# Mutating a minibinder against a HEPN domain-containing protein

The target was a HEPN domain-containing protein from unclassified Candidatus Hadarchaeia.

Target sequence: MTYLDHLEQAKFWLSAAKYVFGLQVETRNKYTVASALAIHAAIKANDSLTTRFLGRVARRHEDAPALFLELVRRNYLPSEEARHRDTLAEAIREKSAADYHAEFFSKQDAEDLIRKAEKFVEMTEKHQKPSR

Starting binder sequence: MSESERRERRAERLIDLLWEVLKLARRRARRNGSDDNDPLMDEIMEIVAEGENGKANDEFLERRLERIVRAAEEEE

This is the structural model for those sequences.
Amino acid sequence: MTYLDHLEQAKFWLSAAKYVFGLQVETRNKYTVASALAIHAAIKANDSLTTRFLGRVARRHEDAPALFLELVRRNYLPSEEARHRDTLAEAIREKSAADYHAEFFSKQDAEDLIRKAEKFVEMTEKHQKPSR
Amino acid sequence: MSESERRERRAERLIDLLWEVLKLARRRARRNGSDDNDPLMDEIMEIVAEGENGKANDEFLERRLERIVRAAEEEE
């Protein structure tokens, strides 16, 4: 899978999260599902970066933040992007907790995660544009 | 029960089934030692896309998700 394929999937998962979040039904799993989709979008965006610059993806989602930090450490990304590592790590930690606890995510949690995932995808896209 | 109430109940069920399939995909990925390239995630993408585009009715999507859950239960 190419780094562009990973980015395309990231955009799809972000769109899917927004779709579920906007459904006109109130069930407690709605926001947990939307959150899970948003977190997956961020992970796939990270896979786009690590595929392009490191030639691999994290084997487990828990390993993704370490690979992201390696991008910054090796100067493939500018140092100001390092803050996105903590965003990714926090989101993955929250998802792992939710795997054992239904109805973990509130509407506000899902909204925040979608916004964070959106910013991560935007950051990824910025650094995947061809140099002219 | 009104048609609007029926639609809402089906949407609730679809979301609940989607959550179960997402948890299933996670468990399969952990069993296989890799979160990458899970075929269930591809199937989830198709189901969400069909729902988003209005290409399939809720009963069809529900049956697809139920079949996935049932197959996983037989595997466990």
């Amino acid at each position: 899978m190419t780094y562009l394929d990973h980015l395309e999937q990231a955009k799809f998962w972000l769109s899917a999260a927004k779709y579920v979040f906007g459904l006109q039904v109130e069930t407690r799993n709605k926001y947990t599902v939307a959150s899970a989709l948003a977190i997956h979008a961020a992970i796939k965006a990270n896979d786009s970066l690590t595929t392009r610059f490191l030639g691999r993806v994290a084997r487990r989602h828990e390993d993704a933040p370490a690979l992201f930090l390696e991008l910054v450490r090796r100067n493939y990304l500018p140092s100001e992007e390092a803050r996105h590592r903590d965003t990714l790590a926090e989101a993955i930690r929250e998802k792992s907790a939710a795997d054992y606890h239904a109805e973990f995510f509130s509407k506000q949690d899902a909204e925040d995660l979608i916004r964070k995932a959106e910013k991560f995808v935007e950051m990824t896209e910025k650094h995947q544009k061809p140099s002219r | 029960m009104s048609e609007s109430e029926r639609r809402e109940r089906r949407a609730e069920r679809l979301i609940d089934l989607l959550w179960e399939v997402l948890k299933l995909a996670r468990r399969r990925a952990r069993r296989n030692g890799s979160d990458d390239n899970d075929p269930l995630m591809d199937e989830i993408m198709e189901i969400v896309a069909e729902g988003e585009n209005g290409k399939a009715n809720d009963e069809f999507l529900e049956r697809r998700l139920e079949r996935i859950v049932r197959a996983a239960e037989e595997e466990e």

The structures described here were predicted, and every binding outcome was computed from them rather than measured.

## Asp35Asn

Asp35Asn, in a binder loop, was predicted to weaken binding relative to the starting design, which remained the baseline. Asp35 had hydrogen-bonded to the backbone of target Arg59 and His61, while lying near the like-charged target Glu62. Asparagine removed that repulsion, still bonded to Arg59 and His61, and added a bond to the backbone of target Ala58. These contacts looked favorable and did not explain the loss.

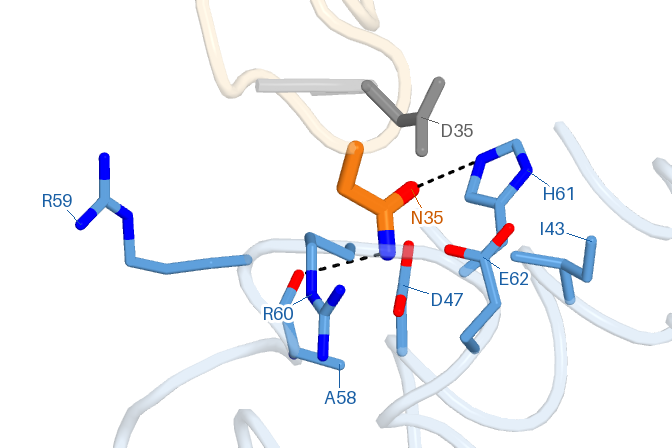
Asp35Asn, with the old side chain in gray, the new one in orange, and target residues including Arg59, His61 and Glu62 in blue. The close-ups each come from a single predicted structure, whose polar contacts are dashed; a bond that most other predictions lack is treated as absent in the text.

## Glu8Lys

Predicted affinity was higher with Glu8Lys, in the binder's first helix, and this variant became the baseline. Both side chains only grazed target Gln24 and Val25. Nearby, binder Glu12 gained a hydrogen bond to the backbone of target Glu26, and binder Asp16 to target Thr27, although some packing was lost elsewhere. A positive charge may have suited the surroundings of the acidic Glu26, but no salt bridge appeared.

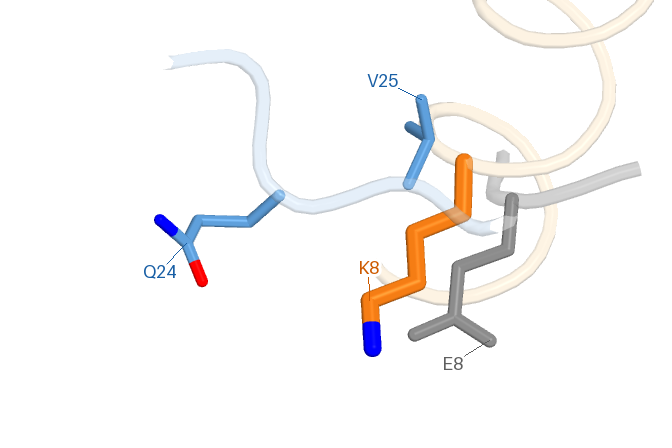
Glu8Lys beside target Gln24 and Val25.

## Gly33Leu

The loop mutation Gly33Leu was predicted to destabilize the complex greatly and was discarded. Leucine made only glancing contact with target Arg59, while the binder shifted and lost its new hydrogen bonds to target Glu26 and Thr27. Glycine allows backbone angles that other residues disfavor, and the loop may have needed that freedom.

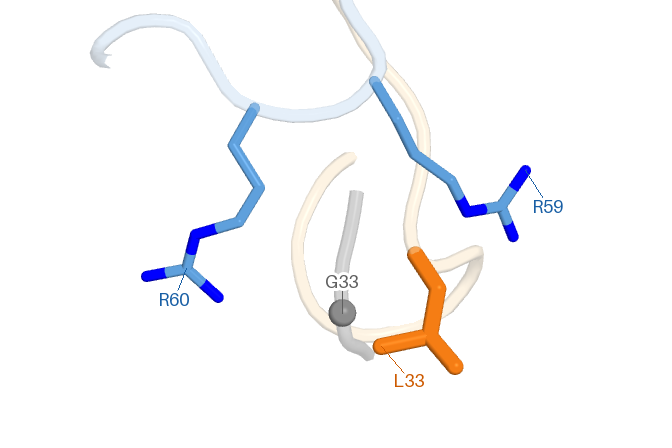
Gly33Leu with target Arg59 and Arg60.

## Glu52Pro

In the second helix, Glu52Pro was predicted to diminish binding, so the baseline stood. The glutamate had hydrogen-bonded to target Ser15, whereas proline rested against target Tyr19. Losing that bond may have mattered, but proline also lacks the backbone amide hydrogen that a helix uses, making helix strain a plausible cause.

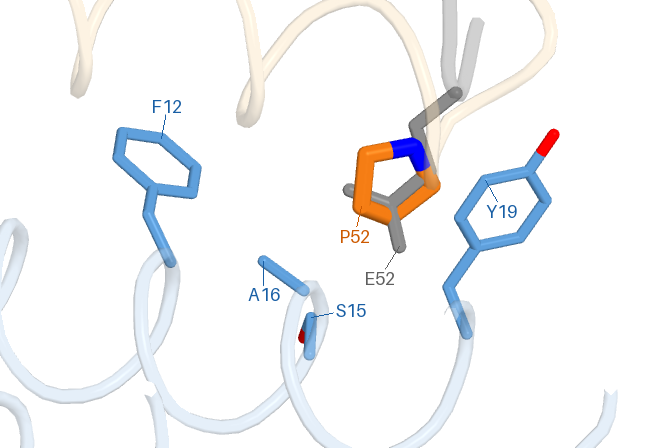
Glu52Pro near target Phe12, Ser15, Ala16 and Tyr19.

## Ile15Trp

Ile15Trp, in the first helix, was predicted to be very harmful and was dropped. Isoleucine had nestled among target Val20, Leu23, Thr27, Asn29 and Val33. With tryptophan, the binder could not be placed reliably on the target, suggesting that this largely nonpolar pocket had no room for a bulky ring.

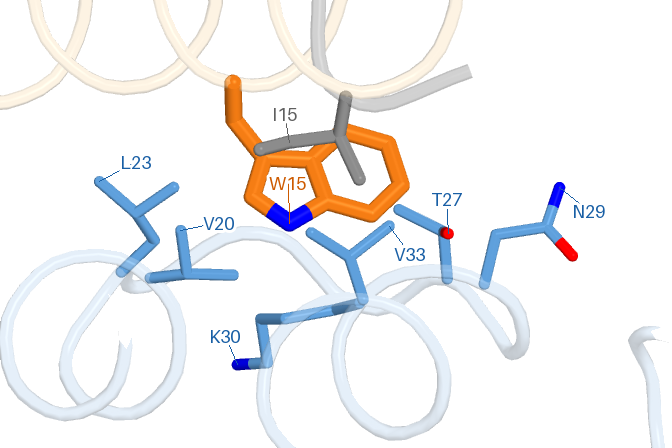
Ile15Trp among target residues including Val20, Leu23 and Val33.

## Asp36Trp

Predicted affinity was lower with the loop mutation Asp36Trp, which was not kept. Aspartate had touched target Val57 and sat near the like-charged target Asp47. Tryptophan instead lay against target His40, His61 and Lys95 and hydrogen-bonded to His61. Binder Glu52 meanwhile lost its bond to target Ser15, so fitting the ring may have cost something elsewhere. Added local contact did not guarantee a better prediction.

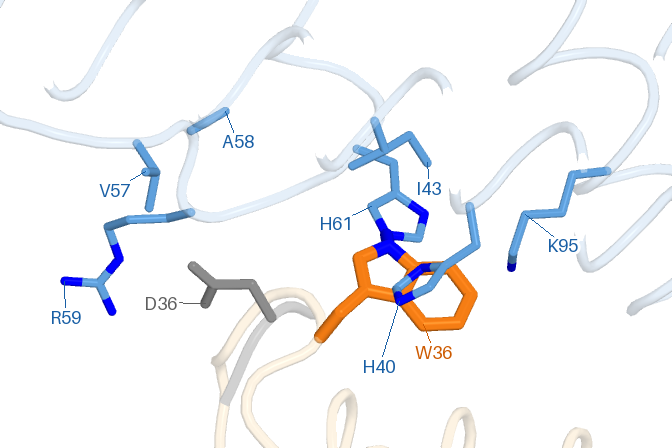
Asp36Trp with target residues including His40, Val57, His61 and Lys95.

## Arg26Asp

Reversing a charge in the first helix with Arg26Asp was predicted to weaken binding, and arginine stayed. It had formed salt bridges with target Glu62 and Asp99 and a hydrogen bond with target His61. Aspartate paired with target Lys95 but gave up those interactions and put negative charge near Asp99. On balance, this patch seemed to prefer a long, positive side chain.

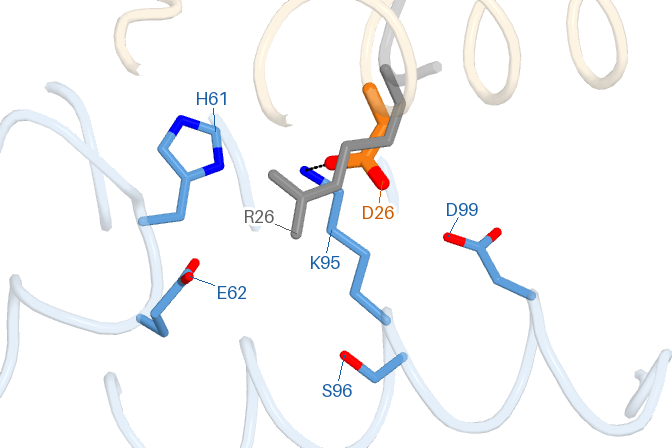
Arg26Asp with target His61, Glu62, Lys95, Ser96 and Asp99.

## Arg70Glu

Arg70Glu, in the third helix, was predicted to be harmless but offered no gain and was not adopted. Neither residue made lasting contact with the target, which probably explains why this charge reversal mattered so little.

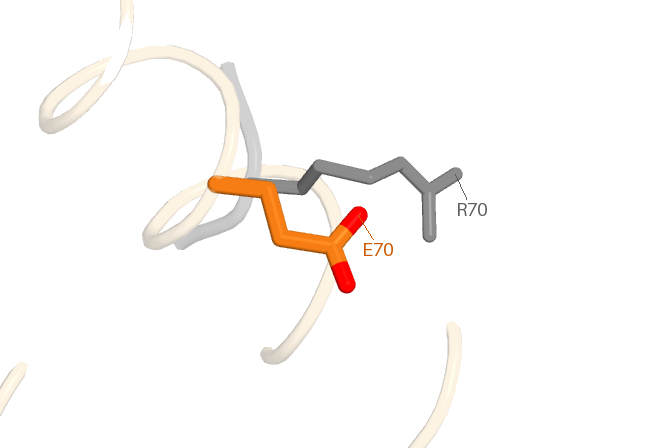
Arg70Glu, with no target residue near enough to be drawn.

## Ile15Glu

Back in the first helix, Ile15Glu was predicted to destabilize the complex severely, and isoleucine was retained. The packing against target Val20, Leu23 and Val33 gave way to a complex too uncertain to interpret. Burying a charge among nonpolar side chains is costly, so together with the tryptophan variant, this suggested a pocket selective for both size and hydrophobicity.

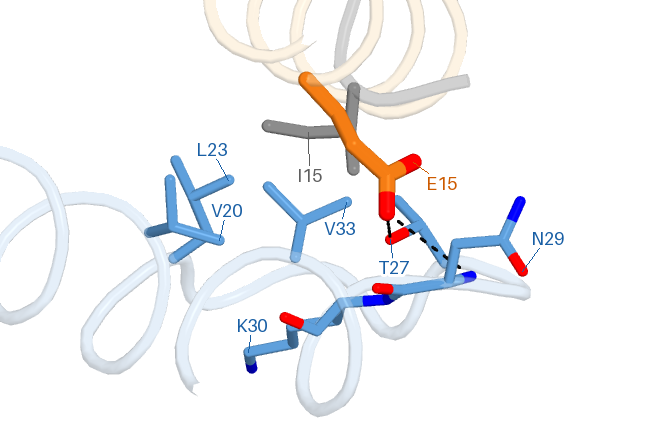
Ile15Glu with target Val20, Leu23, Thr27, Asn29, Lys30 and Val33.

## Ser34Gly

Predicted affinity was about the same with the loop mutation Ser34Gly, leaving the baseline in place. Serine and glycine both merely brushed target Arg59. Binder Asp35 lost its backbone hydrogen bond to Arg59, but binder Asp36 took over that role and also bonded to the backbone of target His61. The gains and losses may have roughly cancelled.

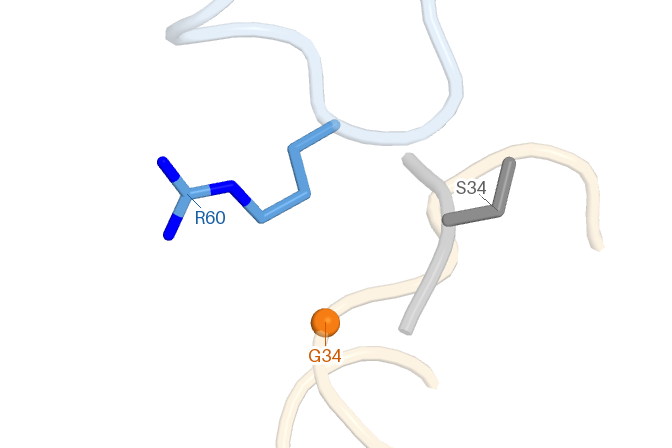
Ser34Gly near target Arg60, with the old binder laid onto the new pose.

## Ser34Pro

At the same position, Ser34Pro was predicted to diminish binding sharply and was rejected. No dependable bound arrangement emerged. Since serine had hardly touched the target and glycine was tolerated, the likely problem was proline's rigid backbone, which may have kept the loop from lining up with target Arg59.

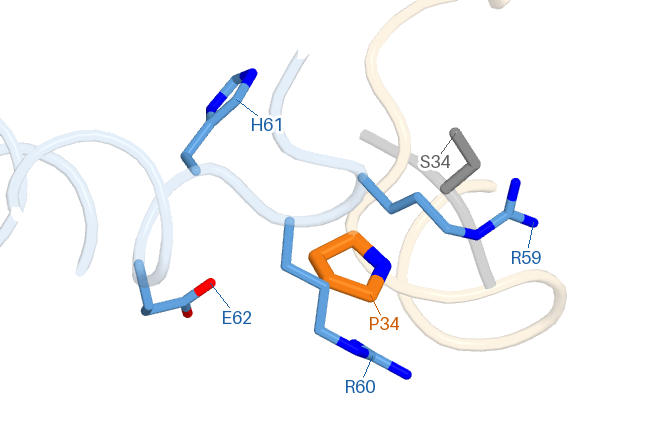
Ser34Pro near target Arg59, Arg60, His61 and Glu62, with the variant laid onto the earlier design's pose.

## Lys23Arg

Lys23Arg, in the first helix, was predicted to boost binding substantially and joined Glu8Lys in the baseline. Lysine had made no consistent contact with the target, whereas arginine lay against target Tyr100. Both are positive, but arginine's flat guanidinium group is well suited to aromatic rings, which may explain the gain. Contacts also changed further along the helix: binder Ala11 met target Val25 and binder Leu14 met target Tyr19, while binder Glu12 let go of target Glu26.

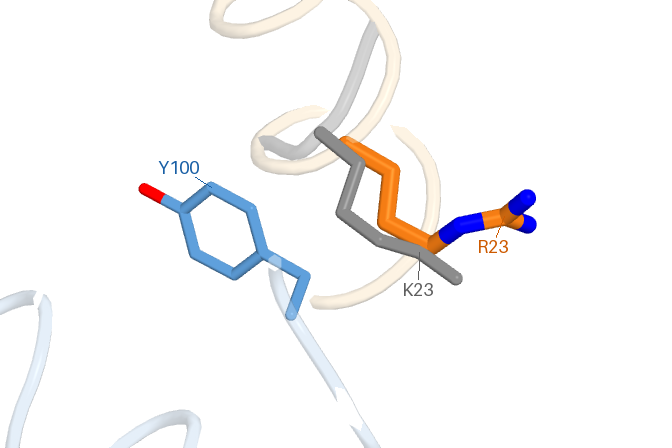
Lys23Arg beside target Tyr100.

## Asn37Tyr

With the loop mutation Asn37Tyr, predicted affinity was much lower than for the new baseline, so asparagine stayed. Neither side chain engaged the target steadily. However, binder Asp35 lost its backbone hydrogen bond to target Arg59, and binder Met41 lost contact with target His40. The harm was probably indirect, through a change in the loop's shape.

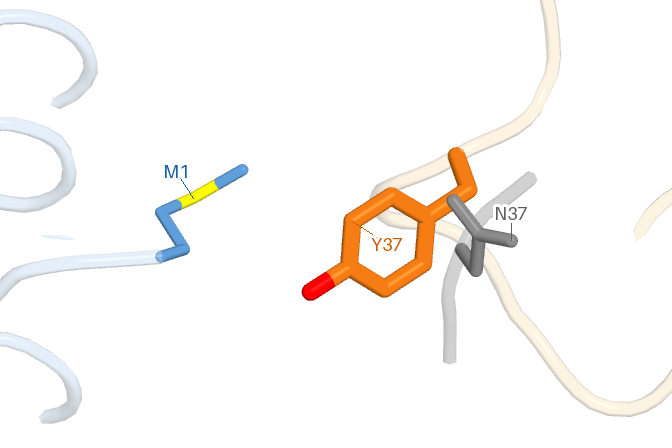
Asn37Tyr with target Met1.

## Glu52Ile

Glu52Ile, in the second helix, was predicted to leave binding essentially unchanged and was not carried forward. In this baseline, glutamate rested against target Tyr19 without bonding to target Ser15, and isoleucine did the same. The charge therefore seemed dispensable, supporting the idea that proline's earlier penalty came from its backbone.

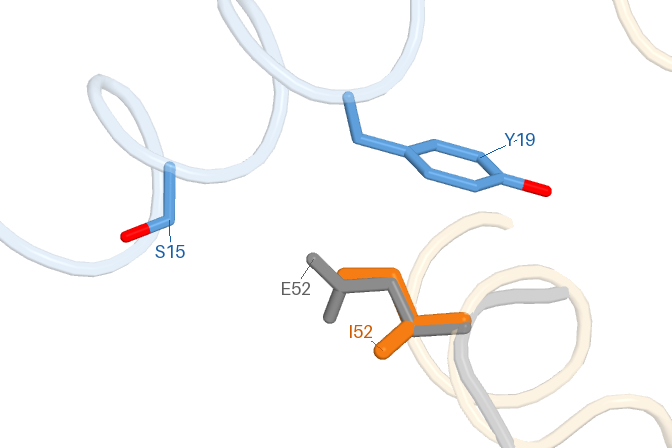
Glu52Ile near target Ser15 and Tyr19.

## Glu12Gln

In the first helix, Glu12Gln was predicted to be neutral, and the baseline kept glutamate. That side chain had touched target Val25 and Thr27, while glutamine retained only the Thr27 contact. Apparently neither the negative charge nor the Val25 contact was essential here.

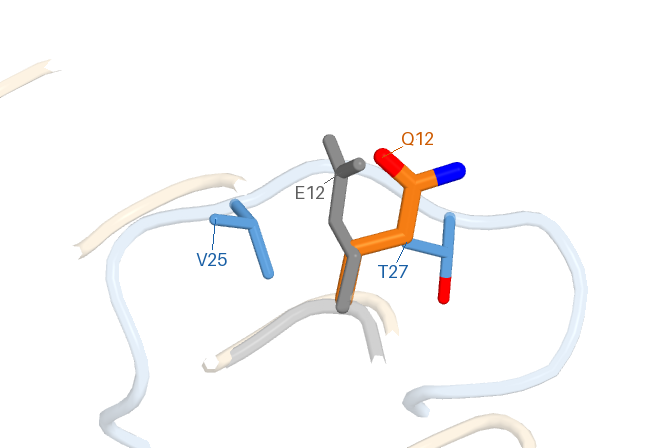
Glu12Gln beside target Val25 and Thr27.

## Glu12Leu

At the same site, Glu12Leu was predicted to weaken binding greatly and was discarded. Leucine touched target Val25 and Thr27 just as glutamate had, and binder Ile15 regained contact with Thr27, so the contacts did not account for the drop. Given that glutamine was tolerated, this position may have needed a polar side chain, charged or not.

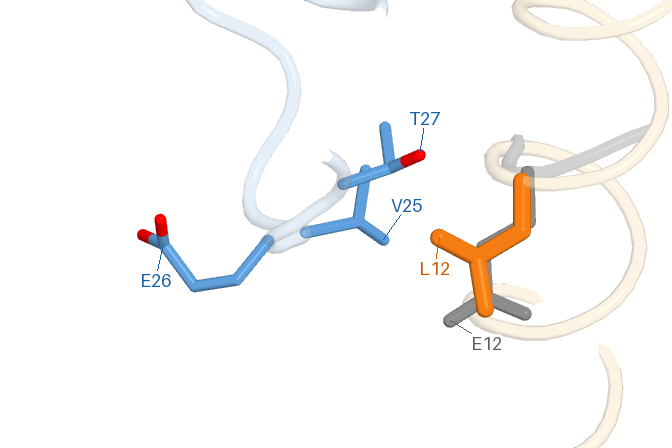
Glu12Leu with target Val25, Glu26 and Thr27.

## The final design and what the predictions favored

The best design carried Glu8Lys and Lys23Arg, and its predicted affinity was far higher than that of the starting binder.

Final binder sequence: MSESERRKRRAERLIDLLWEVLRLARRRARRNGSDDNDPLMDEIMEIVAEGENGKANDEFLERRLERIVRAAEEEE

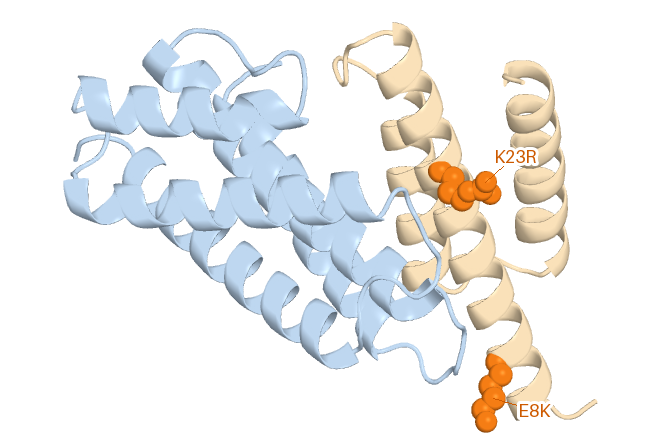
The whole final complex, with the target in pale blue, the binder in pale orange, and the Glu8Lys and Lys23Arg side chains as orange spheres.

The confidently modelled interface rested on two binder helices and the loop between them. In the first helix, the predictions favored a medium-sized hydrophobic residue, Ile15, against target Leu23 and Val33. They also favored arginine at binder position 23 against target Tyr100, arginine at 26 near target Glu62 and Asp99, lysine over glutamate at 8, and a polar residue at 12.

Binder Leu18, Trp19 and Leu22 surrounded target Val33, and binder Arg30 paired with target Asp99. From the second helix, Met41, Ile44, Met45 and Val48 covered the patch around target Phe12 and Trp13. None of these binder residues was mutated, so their importance was inferred from contacts alone.

In the loop, which hydrogen-bonded to target Arg59 and His61, the predictions favored keeping binder Gly33, Asp35, Asp36 and Asn37, with serine or glycine at 34. They disfavored bulky substitutions in that loop, proline at 34 or 52, leucine at 12, an acidic residue at 26, and a large ring or negative charge at 15.